# Reading a nanobody interface on CheX, one swap at a time

The target is CheX, a chemotaxis protein from Planctomycetota; proteins of this family are phosphatases in bacterial chemotaxis signalling. The binder is a nanobody, a single antibody domain that reaches its target mainly through three loops, CDR1, CDR2 and CDR3. Residues are numbered sequentially along each chain as shown.

Target sequence: MPPLDVTTVNPFVESLSTVFTTMLSLKPTRLRARAACATDRRALTSLIGISGRFSGVVALRFPPETAKNLAERLLSTEVPDDSEEIADAIAELANMVAGAAKAKFNSDPPLALGLPTVVDGAGYRMHMTQQTHWLEVPYESEAGSFSLELAFGVNEEQP

Starting nanobody: EVQLVESGGGLVQAGGSLRLSCAASGSTSDIGFRRWYRQAPGKQRELVASITSSGRPFYVDSVKGRFTISRDNAENTLYLQMNSLKPEDTAVYYCWDLVLGPPLSYYWGQGTQVTVSS

Predicted structure:
């Protein structure tokens, strides 16, 4: 099992808590982490690649109802079902979580973050080309359930 | 520390236009999500518009189609173009910036008065 340990995972968990409290006035309840697996339910997933001392992906996966509720909290307005506003809002949430976590690593050079990509679908699995496993950290909140998903590859030689 | 200074407010007739600016200075390298708020006399401060770090704008219903938020990341400046102004838009307008560095922090500007006469 490659290299997800508490020092890699905790900055994202802490940053999610801070972002959700600050931006959404939510305090999600973290549930027991587990290996991620595909689901047959539709979800909107915002993904950001990370590179530097380790290579990886951070994702936030939302059932459509949760994504809409969170978008409406972030934007303080109602948004249409399946609208671009929902996708853009969850992309920005992922950017905030990953960005705040990046700052906590305090690496030199700093970790590099890609731009968020939003995937809307069901039944997909995400793979990296390296030996990696996806860790899922599920959450419950009054806005609905959602998950933080992390995958970091072995990075033996490069920042 | 980030300091925010708004400008561009003033008195305007209903139907007119104003452009607000908000210059950010200080430790600006981690400014992400940015917003405009407003506060009318006797009312709570309310969100008007938001813009993501990548430039995606969002608006509350009462200003949609009339206001345009934009940002210039090279100059660390946030803008609000306000068209078709109504007396109901009279308020002090504040910019707000989220900074993602540790700790995650946010900053307010001092505000600029917009007065729309009928």
């Amino acid at each position: 099992m490659p290299p997800l340990d508490v020092t890699t995972v905790n900055p994202f968990v802490e940053s999610l808590s801070t972002v959700f409290t600050t931006m959404l006035s939510l305090k999600p309840t973290r549930l027991r982490a587990r290996a991620a697996c595909a689901t047959d339910r539709r979800a909107l997933t915002s993904l950001i690649g990370i590179s530097g001392r380790f290579s990886g992906v951070v994702a936030l996966r939302f059932p459509p109802e949760t994504a809409k509720n969170l978008a409406e909290r972030l934007l303080s307005t109602e948004v249409p079902d399946d609208s671009e506003e929902i996708a853009d809002a969850i992309a920005e949430l992922a950017n905030m979580v990953a960005g705040a976590a990046k700052a906590k690593f305090n690496s030199d050079p700093p970790l590099a973050l890609g731009l968020p990509t939003v995937v809307d679908g069901a039944g997909y699995r995400m793979h990296m080309t390296q030996q990696t496993h996806w860790l899922e950290v599920p959450y419950e909140s009054e806005a609905g359930s959602f998950s933080l998903e992390l995958a970091f590859g072995v990075n033996e030689e490069q920042p | 520390e980030v300091q925010l200074v708004e400008s561009g407010g003033g008195l305007v007739q209903a139907g007119g236009s104003l452009r607000l600016s908000c210059a950010a200075s200080g430790s600006t390298s981690d400014i992400g999500f940015r917003r405009w708020y407003r506060q009318a006399p006797g009312k709570q401060r309310e969100l008007v518009a938001s813009i993501t770090s990548s430039g995606r704008p969002f608006y509350v219903d009462s200003v949609k189609g009339r206001f345009t938020i934009s940002r210039d990341n090279a100059e660390n400046t946030l803008y609000l173009q306000m068209n078709s102004l109504k007396p109901e838009d009279t308020a002090v307008y504040y910019c707000w910036d989220l900074v993602l560095g540790p700790p995650l922090s946010y900053y307010w500007g001092q505000g600029t008065q917009v007065t729309v006469s009928s």

Both the structures and the verdicts below are computational predictions of the bound complex and its interface; nothing here has been measured. Each mutant is built from the current lead and compared with it, and it becomes the new lead only if it is predicted to be better.

## The site and the starting contacts

The nanobody sits on a mostly helical surface of CheX with two characters. One part is greasy: the target's M23, L74, L75 and M96, with small residues G99, A100 and A103 nearby. The other is acidic, formed by the target's E84, E85, D88 and E92, with the polar N95 at its edge.

The starting loops divide the work. In CDR1, F33 packs against M23, L74, E92 and M96, while the side chain of R35 hydrogen-bonds to the backbone of L74. In CDR2, R56 forms a salt bridge with D88, F58 packs on L75, E85 and D88, T52 packs on E92, and S53 hydrogen-bonds to N95. CDR3 supplies a largely greasy surface: W96, L98, L100, P102, L104 and Y106 spread across M23, M96, G99, A103, T18 and T22. Before reading each verdict, try to predict it from the side chains involved.

## Position 58 and the CDR3 leucines

The first mutant is F58Y + L104D. It is expected to be a much weaker binder than the current lead, which stays as it is. In the lead, the binder's F58 lies on the target's L75, E85 and D88, and its L104 packs on T18 and T22. With both swaps, the model no longer settles on a reliable bound arrangement, so there are no new contacts to interpret. A charged aspartate replacing a greasy leucine is a plausible cause, but the pair is not separated here.

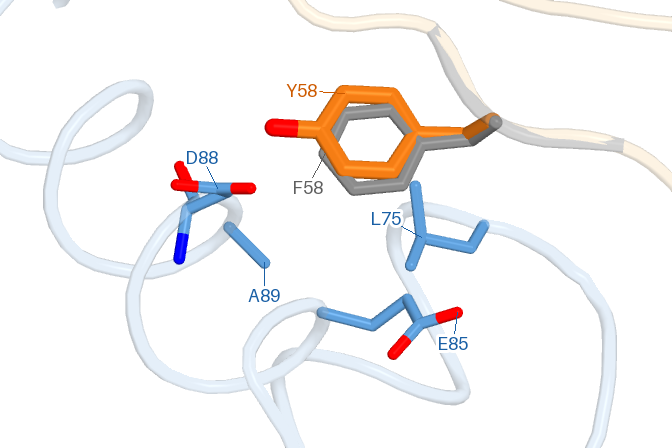
F58Y laid onto the earlier design's pose, with the old side chain in gray, the new one in orange and the target's L75, E85, D88 and A89 in blue. These views use one predicted model apiece and draw its polar contacts as dashes; a bond that most other predictions lack is treated as absent in the text.

The next mutant, R35F + R56Y + F58W + L104S, is far inferior by the score, so the lead is kept. Two arginines disappear together: R35, whose side chain hydrogen-bonds to the backbone of the target's L74, and R56, which pairs with D88. Phenylalanine cannot replace the first bond, and neutral tyrosine cannot replace the salt bridge. The prediction again lacks a dependable pose. Losing these polar anchors probably contributes, though four simultaneous swaps leave the blame shared.

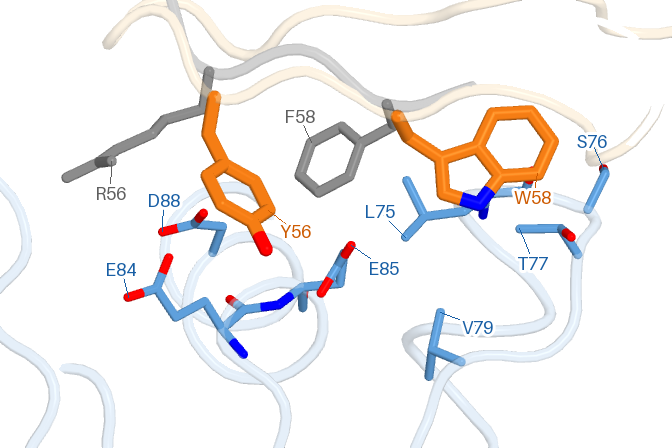
F58W and R56Y laid onto the earlier design's pose, beside the target's L75, S76, T77, V79, E84, E85 and D88.

R35N + F58W + L98Y + L104I is predicted to be strongly harmful, and the lead does not change. Here L104 becomes another greasy residue, isoleucine, yet the complex is still not placed with confidence. L98, which packs on the target's M23 and M96 in the lead, becomes a larger and more polar tyrosine. Added bulk at positions 58 and 98 may be hard to fit, but the mutant cannot show which swap matters most.

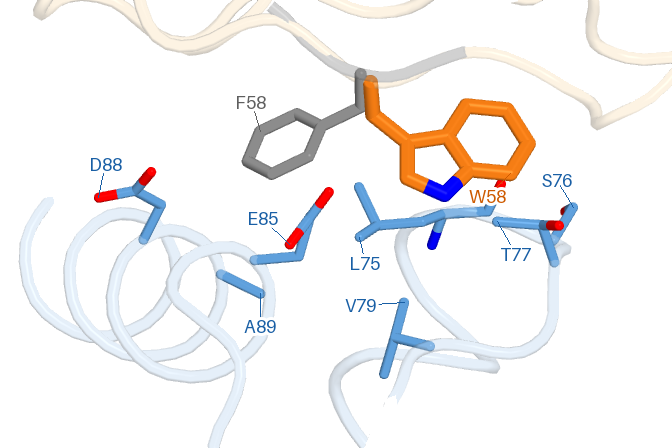
F58W laid onto the earlier design's pose, near the target's L75, S76, T77, V79, E85, D88 and A89.

F58Y returns in the next mutant, now paired with L100W. The pair is expected to reduce affinity greatly, and the lead survives. L100 starts out packed on the target's M96 and G99, and tryptophan is much larger than leucine. Crowding is a reasonable inference, but with no trustworthy pose it remains only that. F58Y has now appeared in two poor pairs, each time with a drastic partner, so its own effect is still open.

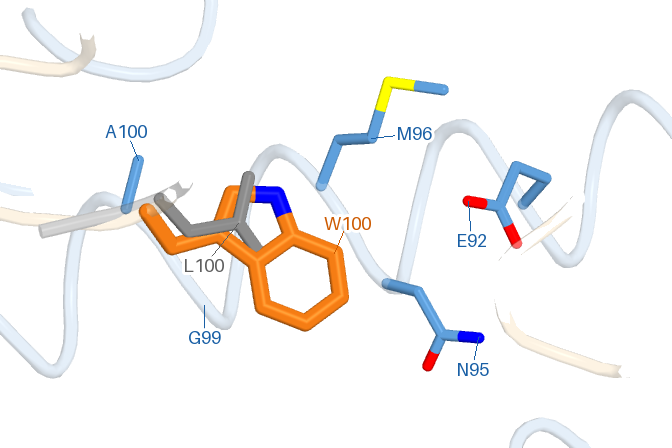
L100W in CDR3, near the target's E92, N95, M96, G99 and A100.

## The middle of CDR3

L98W is a single swap, so its result can be read directly: it is expected to be a much weaker binder, and the lead stands. The new tryptophan still packs on the same two target residues, M23 and M96. The damage appears elsewhere. The whole pose shifts, and F58 loses its packing on D88, L100 on M96, and P102 on A103. The likely reason is size: the wider side chain keeps its local contact while pushing its neighbours out of place.

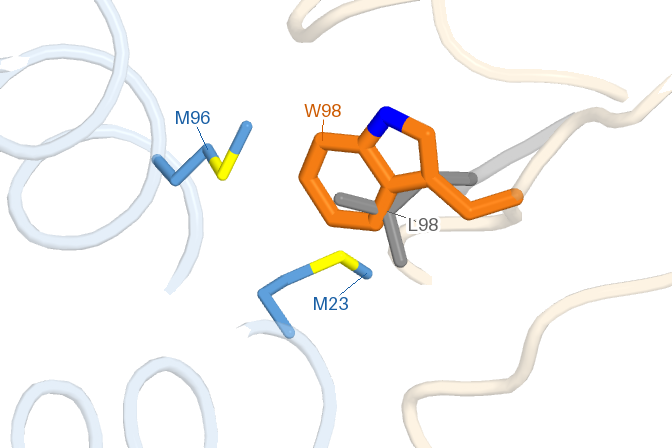
L98W beside the target's M23 and M96.

L98V + G101T + P102A + Y106H changes four CDR3 residues at once. It is superior by the score and becomes the new lead. Counting contacts would not predict this. V98 keeps M23 but gives up M96, F33 also loses M96, and H106 only skims T22, where Y106 had packed. On the other side, A102 still packs on A103 and adds K104, while T101 sits at the margin of A100 and A103. Slimmer side chains at 98 and 102 may let the loop settle more easily, but the gain belongs to the group, not to any one swap.

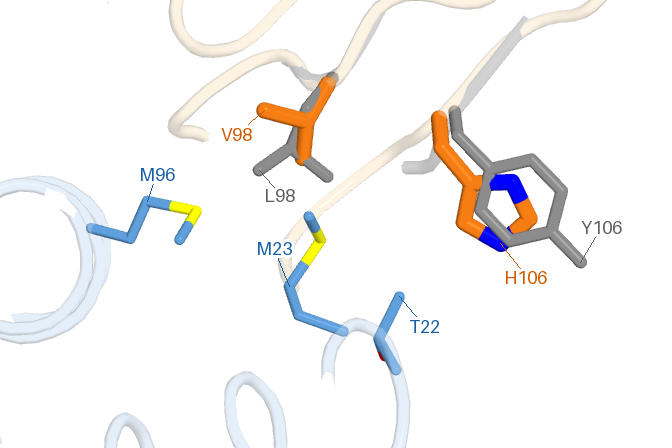
L98V and Y106H in CDR3, near the target's T22, M23 and M96.

## The polar rim of CDR2

The next mutant is R56Y alone. It is expected to be a weaker binder, so the lead remains. In the new lead, R56 forms salt bridges with both E84 and D88 of the target and packs on D88. Y56 keeps only the packing. L104 gains a contact with T18, but that does not rescue the prediction. The simplest inference is that a positive charge suits this acidic patch and a neutral ring does not replace it.

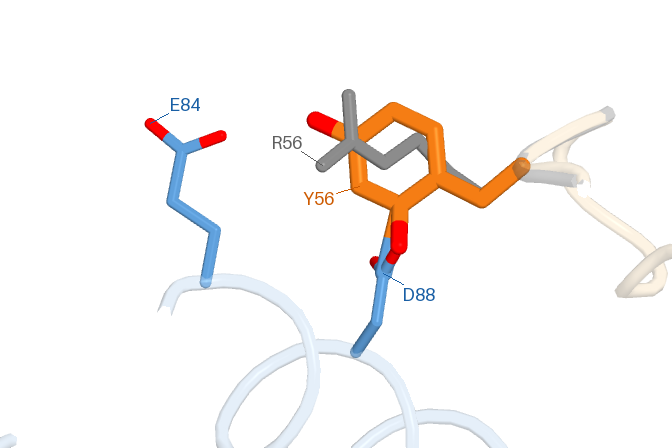
R56Y in CDR2, facing the target's E84 and D88.

S53T, also tested alone, is predicted to be harmless: it scores about level with the lead, which is retained. S53 hydrogen-bonds to the target's E92 through its backbone, and to E92 and N95 as well. T53 keeps all of these bonds. Serine and threonine both carry a hydroxyl group, which probably explains why the exchange costs so little.

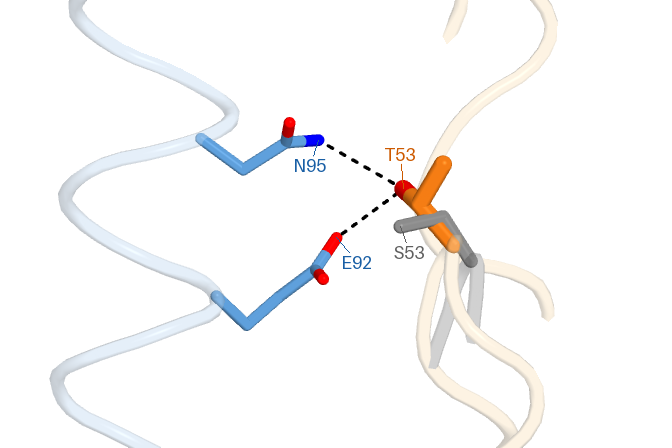
S53T in CDR2, with the target's E92 and N95.

T52N + F58V is far inferior by the score, and the lead holds its place. N52 still packs on the target's E92. V58 keeps L75 but loses E85, as might be expected when a broad aromatic ring becomes a small side chain. More striking is a loss at an unchanged residue: S53 gives up its hydrogen bonds to E92 and N95. The two swaps together unsettle this part of CDR2, and the contacts do not say which one starts it.

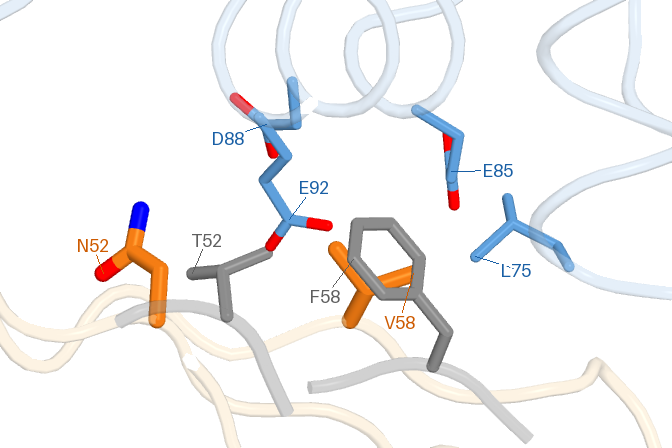
F58V and T52N in CDR2, near the target's L75, E85, D88 and E92.

## Where CDR1 meets CDR2

G32N + S53D is predicted to be severely harmful, and the lead is unchanged. G32 lies at the edge of the target's E92, with little contact of its own, while S53 is well bonded to E92 and N95. The mutant yields no reliable placement. An aspartate at 53 would bring negative charge towards an already negative glutamate, so repulsion is a fair suspicion, although N32 changes too.

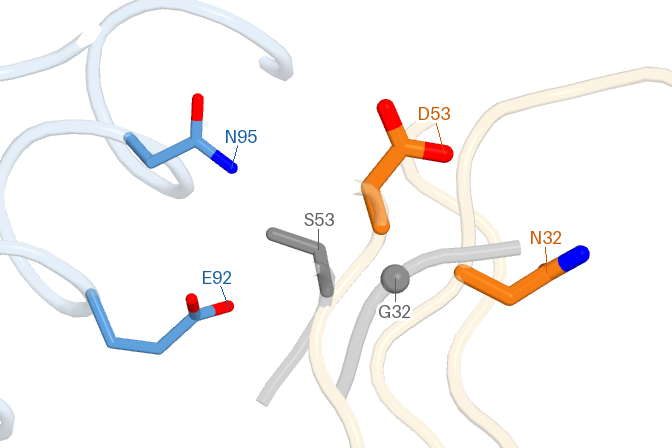
S53D and G32N, near the target's E92 and N95.

S53A + A102G is likewise expected to be a much weaker binder, leaving the lead in place. Alanine has no hydroxyl, so position 53 can no longer make side-chain hydrogen bonds. Glycine at 102 removes the small greasy group that rests on the target's A103 and K104. Once more the bound pose is uncertain. The lost hydroxyl is a likely contributor, but the pair leaves the split unresolved.

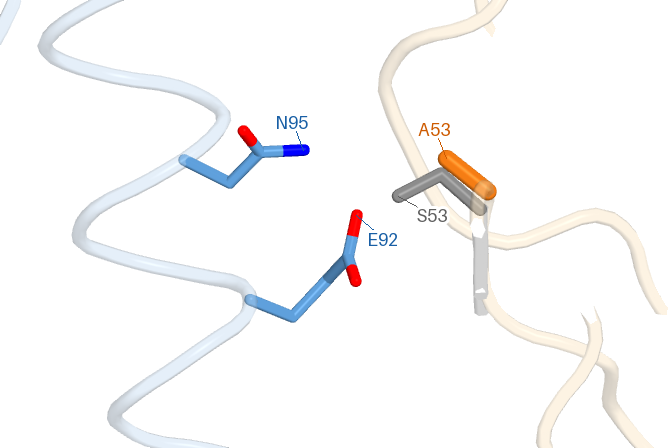
S53A in CDR2, near the target's E92 and N95.

G32A tests position 32 alone, and it is expected to enhance affinity. It becomes the new lead. The visible change is modest: A32 comes near N95 as well as E92 without truly packing on either, and L104 gains a contact with T18. Adding one methyl group may fill a little space at this edge, but the contacts only partly account for the improvement.

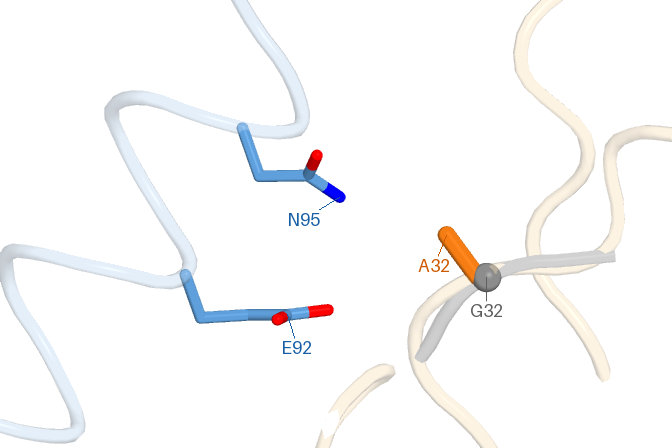
G32A in CDR1, near the target's E92 and N95.

## The CDR2 stretch from 52 to 59

P57G + F58Y gives the tyrosine at 58 a different partner. This pair is superior by the score and takes over as the lead. Y58 keeps the packing of F58 on the target's L75 and E85 and adds a hydrogen bond to D88. T52 and S54 also gain hydrogen bonds to D88, and T52 packs on it. There are costs: F33 loses a backbone hydrogen bond to E92, R56 loses its salt bridge with D88, and L104 lets go of T18. Residue 57 has no steady target contact before or after. Tyrosine's mix of ring and hydroxyl suits a spot that is both greasy and acidic, though the benefit is shared with P57G, which may act through the loop's shape.

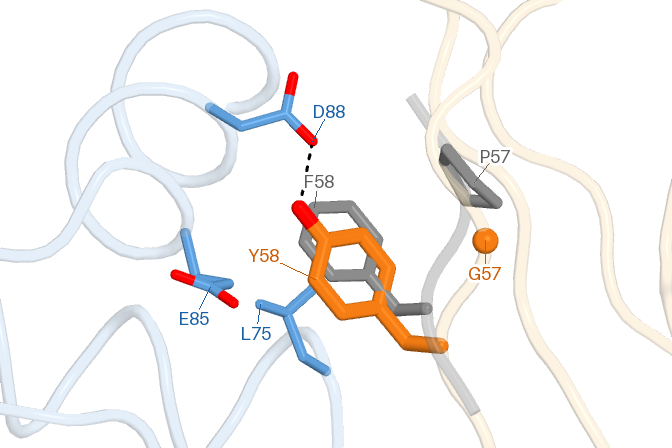
F58Y and P57G in CDR2, with the target's L75, E85 and D88.

A32T + R35G + R56N + A102K is expected to reduce affinity greatly, so the lead is kept. This time the pose can be read. G35 loses the hydrogen bond to the backbone of the target's L74. N56 trades salt bridges with E84 and E85 for a hydrogen bond to D88. K102 merely grazes A103, where A102 had packed on A103 and K104, and T32 stays near E92 but not N95. L100 also loses M96, while F33 gains M96 and L104 gains T18. Losing two arginines in one mutant is a plausible main cost, but it is not isolated.

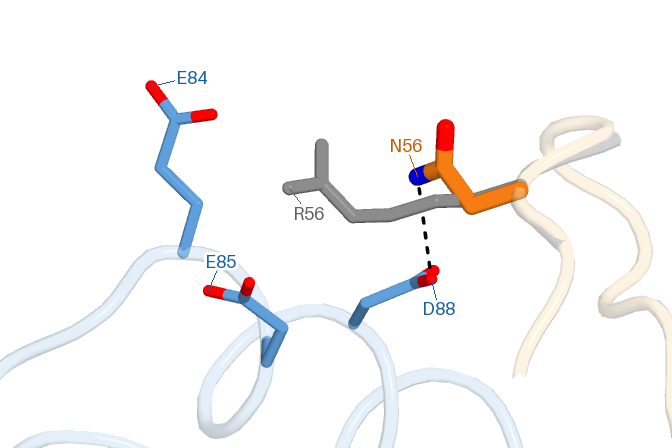
R56N in CDR2, facing the target's E84, E85 and D88.

Y59S, on its own, makes almost no difference by the score, and the lead stays. Y59 only brushes the target's T77, and S59 does the same. F33 regains its backbone hydrogen bond to E92, yet the verdict does not move. A side chain with so little contact probably has little to lose.

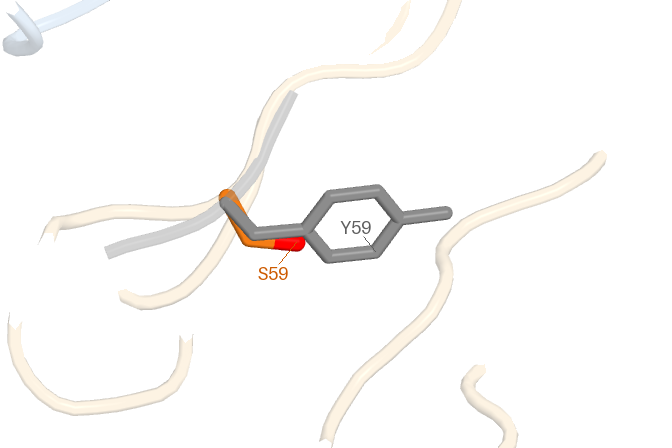
Y59S in CDR2, where no target residue is close enough to be drawn.

T52I + S53A + Y58E + T101S is predicted to be very harmful, and the lead survives again. In the lead, T52, S53 and Y58 all hydrogen-bond to the target's acidic residues D88 or E92. Isoleucine and alanine cannot do so through their side chains, and E58 adds negative charge beside E85 and D88. Repulsion there is a sensible inference, but the model offers no secure pose and the four effects cannot be separated.

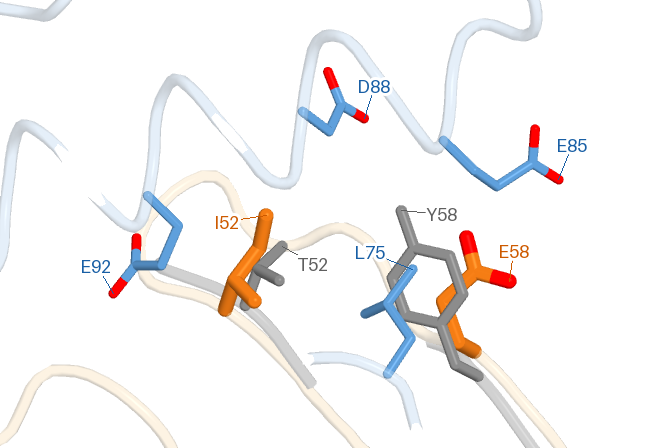
Y58E and T52I in CDR2, near the target's L75, E85, D88 and E92.

## The greasy end of CDR3

L104M is a single swap at a position seen before only in mixed company. It is expected to be neither stronger nor weaker to any meaningful degree, so the lead is not replaced. L104 packs on the target's V19, T22, M23 and A100. M104 keeps the first three, gains T18 and loses A100, while F33 adds a contact with L75. Both side chains are greasy and similar in size, which fits the even result.

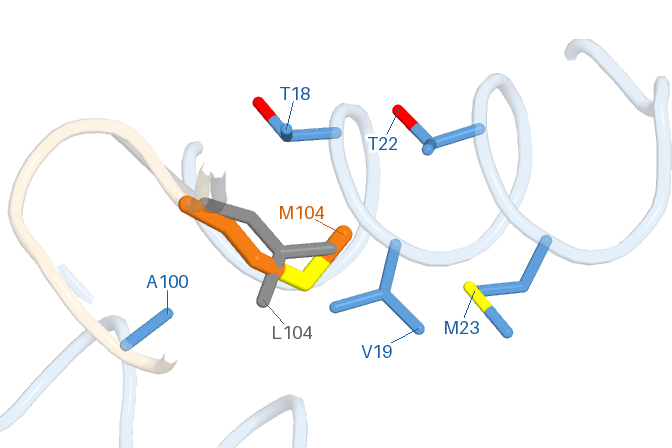
L104M in CDR3, among the target's T18, V19, T22, M23 and A100.

## The finished design

The best design is therefore the one reached with P57G + F58Y. Relative to the start it carries G32A, P57G, F58Y, L98V, G101T, P102A and Y106H, and it is predicted to be a far stronger binder than the starting nanobody.

Final nanobody: EVQLVESGGGLVQAGGSLRLSCAASGSTSDIAFRRWYRQAPGKQRELVASITSSGRGYYVDSVKGRFTISRDNAENTLYLQMNSLKPEDTAVYYCWDVVLTAPLSHYWGQGTQVTVSS

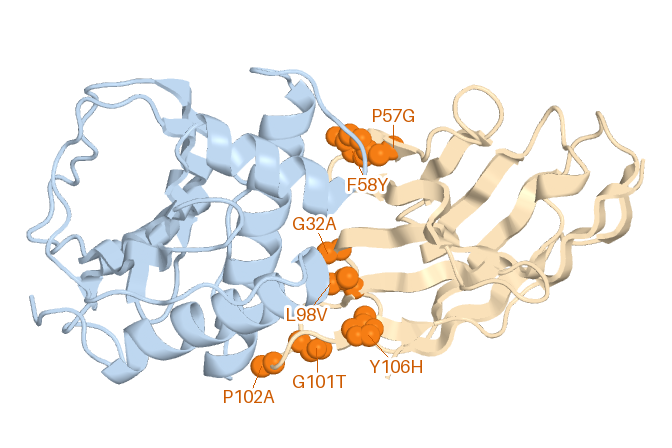
The whole final complex, with the target in pale blue, the binder in pale orange and the side chains that differ from the start shown as orange spheres.

## What this target wants from a binder

The predictions favor a binder that matches the two characters of the site. Facing the acidic patch, position 56 wants a positive charge: tyrosine alone is worse, and asparagine appears only in a poor group. Position 53 wants a small hydroxyl-bearing residue, since serine and threonine perform alike, while alanine and aspartate occur only in failed combinations. T52 is best kept for its contacts with D88 and E92, though its replacements were never tested alone.

Position 58 favors an aromatic ring, and tyrosine can add a hydrogen bond to D88. That advice is conditional: tyrosine succeeds beside G57 but fails beside D104 or W100. Tryptophan, valine and glutamate at 58 all sit in losing groups. R35 is also worth keeping, because every mutant that replaces it does poorly, always alongside other swaps.

On the greasy side, F33 and W96 stay in place throughout, so their contacts look useful but their importance is untested. Position 98 should not be tryptophan, and valine works within a successful group. Position 104 accepts leucine or methionine, while polar replacements are suspect, and even isoleucine appears in a failed group. L100 packs on M96 and G99, and its one replacement, tryptophan, fails in a pair. Alanine serves well at 102 in the final design, and at 32 it is the one swap shown to help alone.

The broad lesson is to keep positive charge and hydroxyls towards the acids, keep modest greasy side chains over the methionines and small residues, and avoid adding negative charge or excess bulk. Where swaps were tested only together, treat these preferences as leads to check one at a time.